# Notebook: nanobody mutants against enoyl-CoA hydratase

The target was enoyl-CoA hydratase from Pseudomonadota; the sequence used may be one domain of it.

Target: MEFAKYETIRFERRDRVLTVIFNQPEKLNSFIERSHTELSTVFSDVAEDPESDIIVVTGSGRAFSAGGDILGMQRLRDTPVEFYKGIREAKKVVYSLLDCDKPVVAKVNGDAIGLGATVALFCDVVIATEEARLADPHNNVGLIAGDGGQIIWPQLIGYARAKHHLFTGEKINGKRAAEIGLIHAAVPAAELDAAVDAYVDRLSRLPAQSLRWTKATVNIPLKQLAHALMDVGMSYEGLASMTTADHGEAIKAFAEKRQPKFVGR

Starting nanobody: QVKLEESGGGLVQAGGSLRLSCAASGSISNIEVMGWFRQAPGKEREFVADIDLDDGSTYYADSVKGRFTIYRDNYKNTVYLQMNSLKPEDTAVYYCNAFESLLGKAYWGQGTQVTVSS

The predicted pose of the binder on its target:
């Protein structure tokens, strides 16, 4: 399969391993406009690639991904049809990662923030640098993690730890993330390539159809949960949160480089 | 509405050194990362190095590690690239880049030529 339609994502092949590389390092691999749309289709496309059995996902440059565009959601509230298209894309990101029956290994080379963290954490195995920081700071700008963070954080680390991170937006580095079970493993940055290659080579020696069916069956409850929660999450994030004065204040304060003054409405 | 001004390029012999600078002006309060890309003739623009303006952390392409050093002034509006042990393959136009987090937008300078002669 050729991936020529992708302008913001690069692909590399090694044997039957396909590496998906977010390739806008000048924007810290943000998912904005074209790259958000490409993110919404890429995991469906790699699932259908006959030349790969294992998928690796990583970022180019310093970051894994800085996540989505906070102003993009606000602009869409005056254009409800375009807002619905954004919701459809956000749902496709989550659903396509869960529906991909190939093992997907996240190689978290640097910070994974907001939707960046969500993409990484919905992958099947996450190996990060010890210094990489994961966070979901939606609440810091008067939004909620309705695009998947509200689903995956509690599933990996339980409600108490997940609520702490989703309330505060506090960053967690790879070393601590591995210790509490948010991710599979963390290694020093110089060892990341080798650690991921070793893990992928181990999977390559196992029966591909058994790996696929293991993922497909393990994912059934998580897919059911995602289908139950994505529409309400996106509605609270987009339609409810974006209409509050506090979200407007967060954006204004950010643009003015000052502390926001929240009033609870 | 961020403006980037590069300086410091020129002609240098292999093994020599140059220092590039990039001054940011305009609406710079939300600039999160500044750095450098380069483009040799007939090649695609490639990442060289960047620095996070909040925590000072740096990141380098493998091809320049140990030879190039990126750093910032105390006011976080000017970034420098110290290029040591220059090689002919470092010959390129060097572009300053800044990432503005509020709009999710990358800004580019006009470029400064670096030529490394044998």
């Amino acid at each position: 399969m050729e991936f020529a339609k992708y302008e913001t994502i690069r692909f590399e092949r090694r044997d039957r391993v396909l590496t998906v590389i977010f390739n806008q390092p000048e924007k810290l691999n943000s998912f904005i406009e074209r790259s958000h749309t490409e993110l919404s289709t890429v995991f469906s496309d790699v699932a259908e690639d006959p030349e790969s059995d294992i998928i690796v996902v990583t970022g180019s440059g310093r970051a894994f991904s800085a996540g989505g565009d906070i102003l993009g959601m606000q602009r869409l509230r005056d254009t409800p049809v375009e807002f619905y298209k954004g919701i459809r894309e956000a749902k496709k990101v989550v659903y396509s990662l869960l529906d991909c029956d190939k093992p997907v290994v996240a190689k978290v080379n640097g910070d994974a923030i907001g939707l960046g963290a969500t993409v990484a954490l919905f992958c099947d195995v996450v190996i990060a640098t010890e210094e990489a920081r994961l966070a979901d700071p939606h609440n810091n700008v008067g939004l909620i993690a309705g695009d998947g963070g509200q689903i995956i954080w509690p599933q990996l680390i339980g409600y108490a730890r997940a609520k702490h991170h989703l309330f505060t937006g506090e960053k967690i580095n790879g070393k601590r993330a591995a210790e509490i079970g948010l991710i599979h493993a963390a290694v020093p940055a110089a060892e990341l390539d080798a650690a991921v290659d070793a893990y992928v080579d181990r999977l390559s020696r196992l029966p591909a159809q058994s790996l696929r069916w293991t993922k497909a069956t393990v994912n059934i409850p998580l897919k059911q949960l995602a289908h139950a929660l994505m529409d309400v999450g996106m509605s609270y994030e987009g339609l409810a949160s974006m209409t509050t004065a506090d979200h407007g204040e967060a954006i204004k304060a950010f643009a003015e480089k000052r502390q926001p003054k929240f009033v609870g409405r | 509405q961020v403006k980037l001004e590069e300086s410091g390029g020129g002609l240098v012999q292999a093994g020599g050194s140059l220092r590039l600078s990039c001054a940011a002006s305009g609406s710079i309060s939300n600039i999160e990362v500044m750095g450098w890309f380069r483009q040799a003739p007939g090649k695609e623009r490639e990442f060289v190095a960047d620095i996070d303006l909040d925590d000072g952390s740096t990141y380098y392409a493998d091809s320049v590690k140990g030879r190039f050093t990126i750093y910032r002034d105390n006011y976080k509006n000017t970034v420098y690239l110290q290029m040591n042990s220059l090689k002919p393959e470092d010959t390129a136009v060097y572009y300053c880049n800044a990432f503005e987090s509020l709009l999710g937008k990358a800004y580019w300078g006009q470029g400064t030529q670096v030529t490394v002669s044998s």

Structures and effects on binding alike were computed from models of the complex, and none was measured at the bench. Residues are numbered sequentially along each chain shown.

1. The first mutant carried S29L in CDR1 and F99Y in CDR3 of the binder. S29 made only slight contact with the target's A255 and K257, while F99 lay against the target's E26, K27 and L28. With both mutations introduced, the prediction was tighter binding, and the pair was carried into the template. L29 now packed on K257, and its backbone hydrogen-bonded to that same lysine. Y99 kept K27 and L28 but no longer packed on E26. The larger nonpolar side chain at 29 probably helped by covering the carbon chain of K257, though the two mutations were not separated.

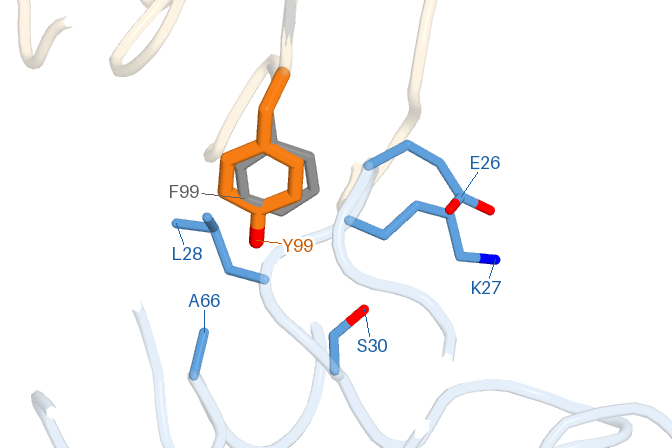
Close-up of F99Y, with the old side chain in gray, the new one in orange and the target's residues, including E26, K27 and L28, in blue. Only one of the repeated predictions is pictured each time, with dashes for its possible hydrogen bonds; the text goes by what most predictions agree on, which may be fewer bonds.

2. The next mutant combined L102A and A106Y, both in CDR3. In the template, L102 packed on the target's I70, F254 and A255, and A106 sat against its E26 and K27. Computed L102A and A106Y vs. the template; outcome strongly negative for binding, so the template stood. The model gave no reliable placement for either new side chain, so their contacts could not be read. One likely factor is that alanine at 102 offers much less nonpolar surface to a nonpolar patch; what A106Y contributed is unknown.

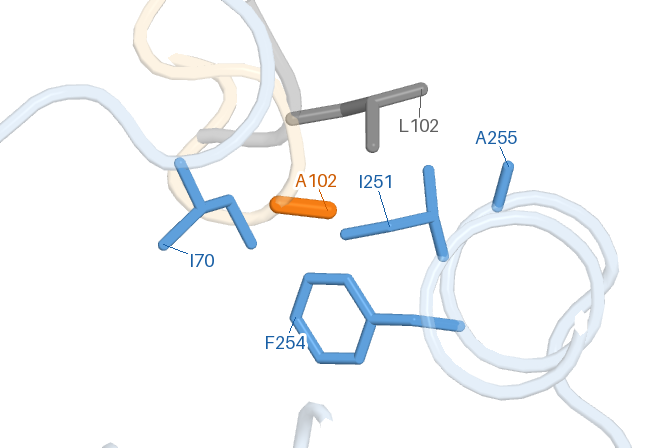
Close-up of L102A beside the target's I70, I251, F254 and A255.

3. This mutant paired Y59I in CDR2 with S101D in CDR3. Y59 packed on the target's G61 and R62, and its side chain hydrogen-bonded to the backbone of G61. S101 only grazed the target's I70 and F254. Entry note: this variant was predicted to bind the target far less tightly than the template, which was kept. Neither new residue could be placed with confidence. Isoleucine cannot form a side-chain hydrogen bond, so the link to G61 was probably lost, but S101D may have done harm as well.

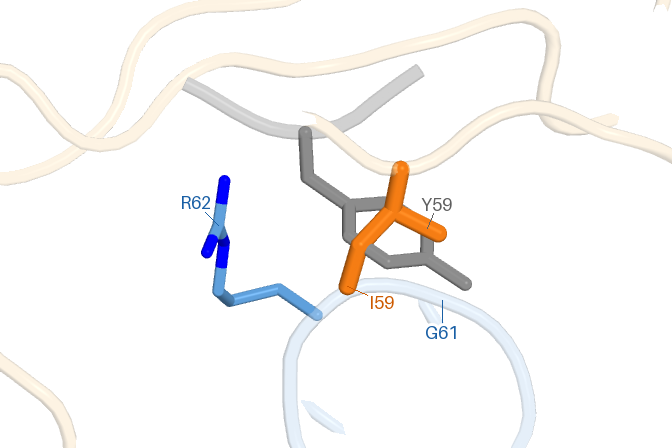
Close-up of Y59I with the target's G61 and R62.

4. Here N30D in CDR1 was joined to D50H in CDR2. The side chain of N30 hydrogen-bonded to the backbone of the target's A255, and D50 packed on the target's R62 while forming a salt bridge with it. With N30D and D50H in place, much looser binding was predicted, and the template did not change. The pose was too uncertain to show new contacts. Histidine lacks the negative charge that aspartate offered R62, which may explain part of the loss.

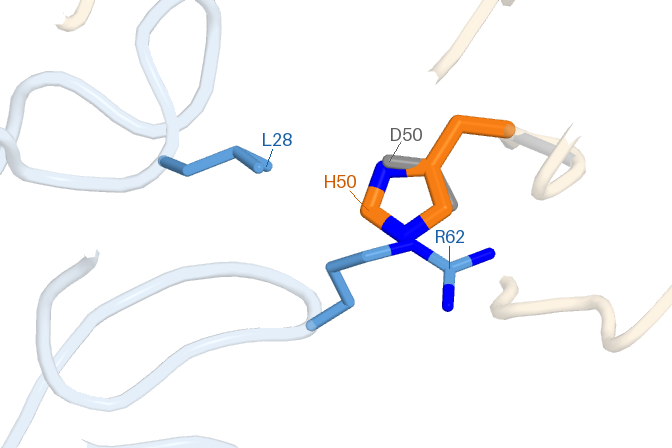
Close-up of D50H near the target's L28 and R62, with the variant laid onto the earlier design's pose.

5. The mutant I51T, L102I altered CDR2 and CDR3 together. I51 made slight contact with the target's R62, and L102 packed on its I70, F254 and A255. Computed I51T and L102I vs. the template; outcome strongly negative for binding, and neither mutation was kept. T51 still brushed R62, and I102 still packed on F254 and A255, now with L71 in place of I70. These contacts do not account for so large a predicted loss.

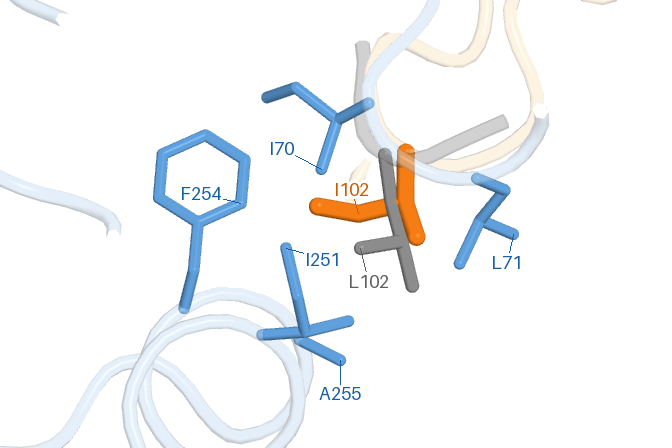
Close-up of L102I among the target's I70, L71, I251, F254 and A255.

6. N30D was tried again, this time with Y59V. As before, N30 held the backbone of the target's A255 through its side chain, and Y59 packed on the target's G61 and R62 with a hydrogen bond to the backbone of G61. Entry note: this double mutant was predicted to bind far less tightly than the template, so both changes were dropped. D30 packed on the target's K257 and formed a salt bridge with it, but V59 reached only R62. L29, V33 and A106 also lost packing on K257, L28 and K27 respectively. The new salt bridge apparently did not repay these losses, among them the hydrogen bond that valine's side chain cannot make.

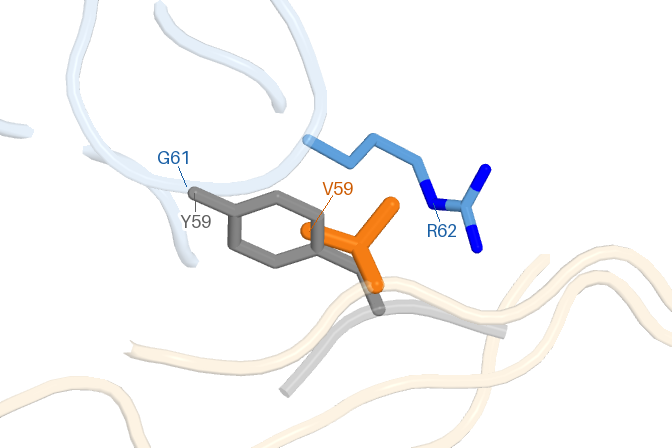
Close-up of Y59V with the target's G61 and R62.

7. Two CDR2 aspartates were replaced in the mutant D50G, D52R. D50 packed on the target's R62 and formed a salt bridge with it; D52 touched the same arginine only lightly. With this pair introduced, the computed result was much looser binding, and the template was retained. G50 barely met R62. R52 formed a salt bridge with the target's D111 but also lay near the like-charged R133. V33, F47 and N97 gained contacts with R62, while S57 lost both its hydrogen bonds to R62 and Y59 lost its bond to G61. Removing negative charge beside R62 and adding a positive one near R133 probably suited this basic area poorly.

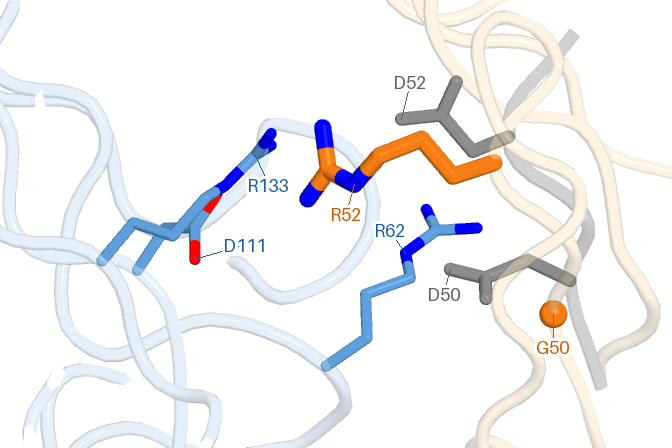
Close-up of D50G and D52R with the target's R62, D111 and R133.

8. This mutant joined S57A in CDR2 to S101N in CDR3. S57 hydrogen-bonded to the target's R62 through both its backbone and its side chain, and S101 just touched the target's I70 and F254. Computed S57A and S101N vs. the template; outcome strongly negative for binding, with nothing carried forward. A57 kept only the backbone bond. N101 packed on F254, N30 gained packing on A255, and L102 gained packing on L71. The missing side-chain bond to R62 may have outweighed these gains, though the effect of S101N was not isolated.

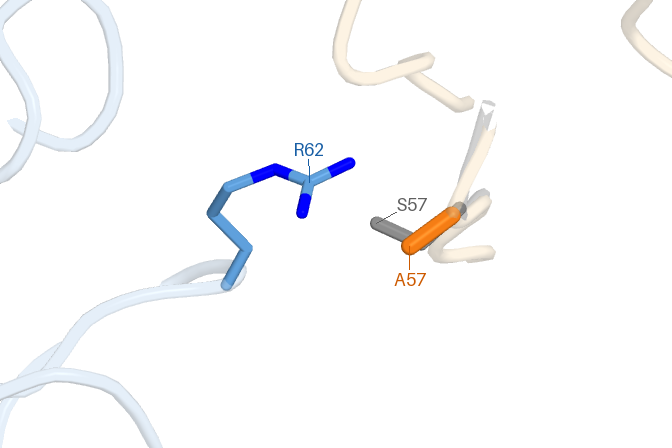
Close-up of S57A with the target's R62.

9. S101N returned, now beside A106I. S101 had its slight contact with the target's I70 and F254, and A106 packed on the target's E26 and K27. Entry note: this variant was predicted to bind the target far less tightly than the template, which stayed in use. No dependable pose emerged, so the contacts leave the result unexplained. A possible reason is that the larger isoleucine fitted poorly where alanine had sat.

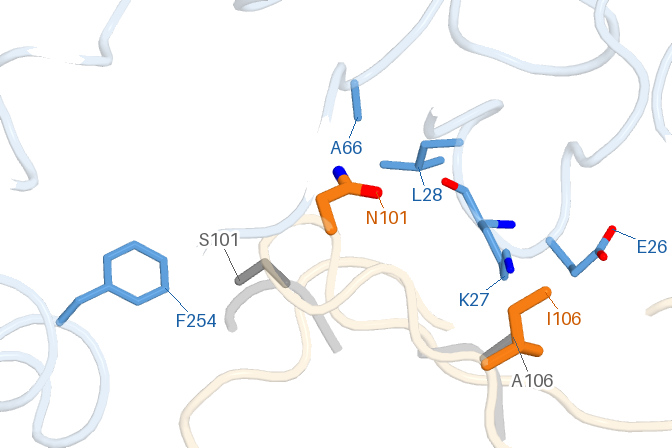
Close-up of A106I and S101N near the target's E26, K27, L28, A66 and F254, with the variant laid onto the earlier design's pose.

10. The next mutant held D50T in CDR2 and L103A in CDR3. D50 packed on the target's R62 and made its salt bridge there, while L103 packed on the target's L71. With D50T and L103A introduced, much looser binding was predicted, and the template was unchanged. T50 formed a hydrogen bond to R62, and A103 made only slight contact with D69 and L71. N30 and L102 picked up packing on A255 and L71. Threonine is neutral, so it could not replace the charge pairing with R62, and the smaller alanine may have added to the loss.

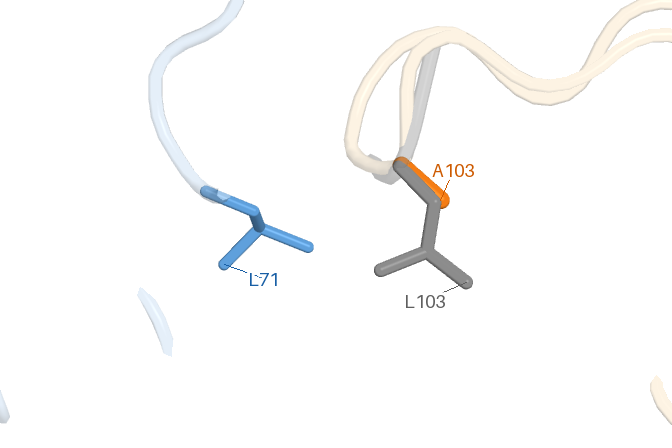
Close-up of L103A with the target's L71.

11. Y99F restored the starting residue at position 99 and was combined with S101D. Y99 packed on the target's K27 and L28, and S101 brushed its I70 and F254. Computed Y99F and S101D vs. the template; outcome negative for binding, and the template was kept. F99 packed on E26, K27 and L28, while D101 packed on F254. The extra contacts did not bring a predicted gain, perhaps because a charged aspartate is a poor partner for a nonpolar phenylalanine.

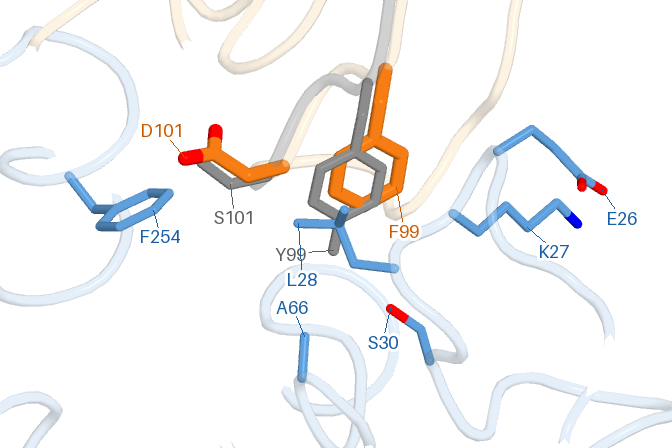
Close-up of Y99F and S101D near the target's E26, K27, L28, S30, A66 and F254.

12. This mutant brought together D54E in CDR2 and G104H in CDR3. D54 made slight contact with the target's K257, and G104 with the target's K27, S30, I32 and D69. Entry note: the double mutant was predicted to bind the target more tightly than the template, and both mutations were carried forward. E54 formed a salt bridge with K257. H104 packed on S30 and I32, and its side chain hydrogen-bonded to the backbone of G68. V33 lost its packing on L28. Glutamate's longer acidic side chain and histidine's added ring both plausibly helped, but their shares are unknown.

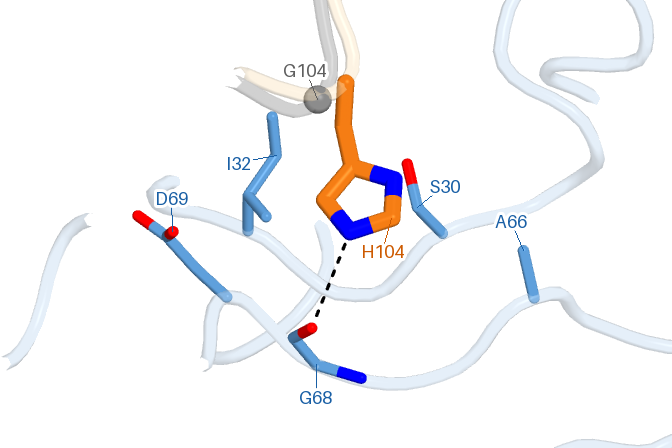
Close-up of G104H with the target's S30, I32, A66, G68 and D69.

13. S57N and Y59H were then placed together in CDR2. S57 bonded to the target's R62 through backbone and side chain, and Y59 packed on the target's G61 and R62 while hydrogen-bonding to the backbone of G61. With the two introduced, the prediction was much looser binding, so neither entered the template. N57 kept just the backbone bond to R62. H59 retained all the listed contacts of Y59, but E54 lost its salt bridge with K257. The two lost polar links may explain part of the drop.

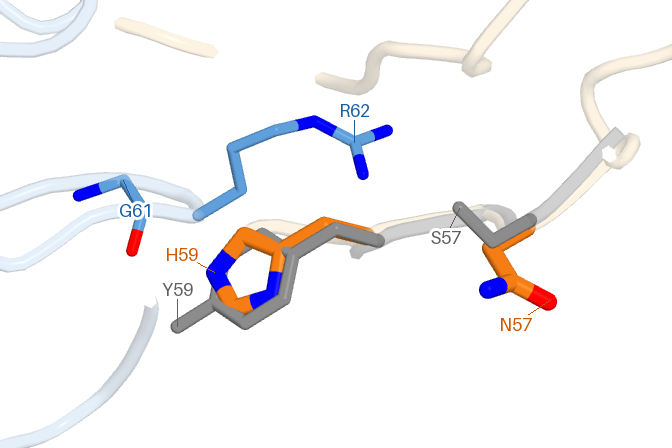
Close-up of S57N and Y59H with the target's G61 and R62.

14. The mutant E32K, D55E changed CDR1 and CDR2. E32 lightly touched the target's L28, and D55 had no steady contact with the target. Computed E32K and D55E vs. the template; outcome positive for binding, and both joined the template. K32 had no steady contact, whereas E55 formed a salt bridge with the target's R133. That new charge pairing is the likelier source of the gain, though E32K was never tested apart from it.

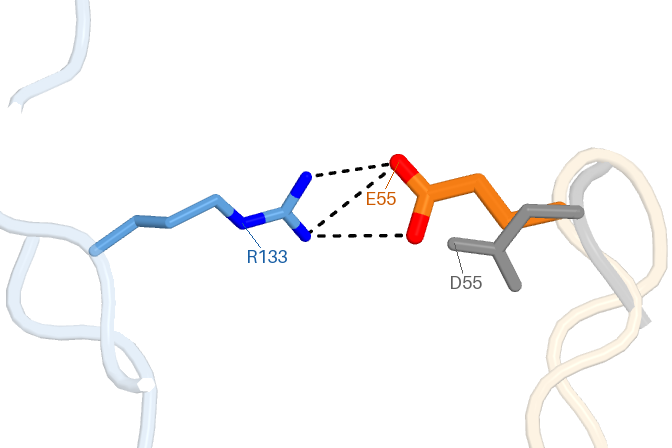
Close-up of D55E with the target's R133.

15. The last mutant carried E55W in CDR2 and Y99H in CDR3. E55 held its salt bridge with the target's R133, and Y99 packed on the target's K27 and L28. Entry note: this variant was predicted to bind far less tightly than the template, which remained as it was. Neither new side chain had a trustworthy position. Tryptophan carries no charge to pair with R133, which probably counted against it; the part played by Y99H is unclear.

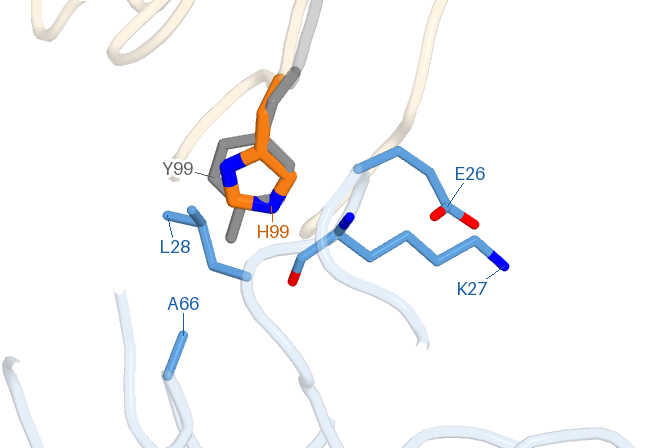
Close-up of Y99H near the target's E26, K27, L28 and A66.

The best design was therefore the template from mutant 14, with S29L, E32K, D54E, D55E, F99Y and G104H relative to the start. It was predicted to bind far more tightly than the starting nanobody.

Final nanobody: QVKLEESGGGLVQAGGSLRLSCAASGSILNIKVMGWFRQAPGKEREFVADIDLEEGSTYYADSVKGRFTIYRDNYKNTVYLQMNSLKPEDTAVYYCNAYESLLHKAYWGQGTQVTVSS

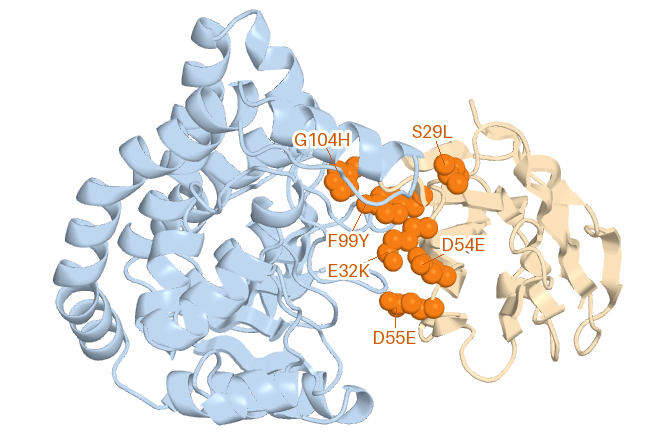
The whole final complex, with the target in pale blue, the binder in pale orange and the side chains that differ from the start as orange spheres.

What this target wants from a binder, as far as the predictions go, is acid facing its basic residues. They favored D50 against R62, where H, G and T all came with large losses, and E55 against R133. Glutamate at 54 arrived with a gain, but its salt bridge with K257 was not among the contacts of the final model, so its value is less certain.

Beside D50, the predictions favored S57, which bonds to R62 through backbone and side chain, and Y59, which packs on G61 and R62 and bonds to the backbone of G61. A or N at 57, and I, V or H at 59, all came in mutants that fared far worse. N30, bonded to the backbone of A255, also seems best kept, since aspartate failed there twice.

In CDR3, leucines suit the nonpolar patch: L102 on L71, F254 and A255, and L103 on L71. Even the modest change to isoleucine at 102 came with a large loss. Position 99 appears to want an aromatic ring with a hydroxyl, position 106 a small residue, and position 104 a histidine that can reach S30, I32 and G68. L29 adds useful nonpolar cover over E256 and K257.

The changes to avoid are loss of acid near R62 or R133, added positive charge near R133, trimmed leucines, bulk at 106, and D or N at 101. Because every mutant carried two mutations, these remain leanings about single positions, not proofs.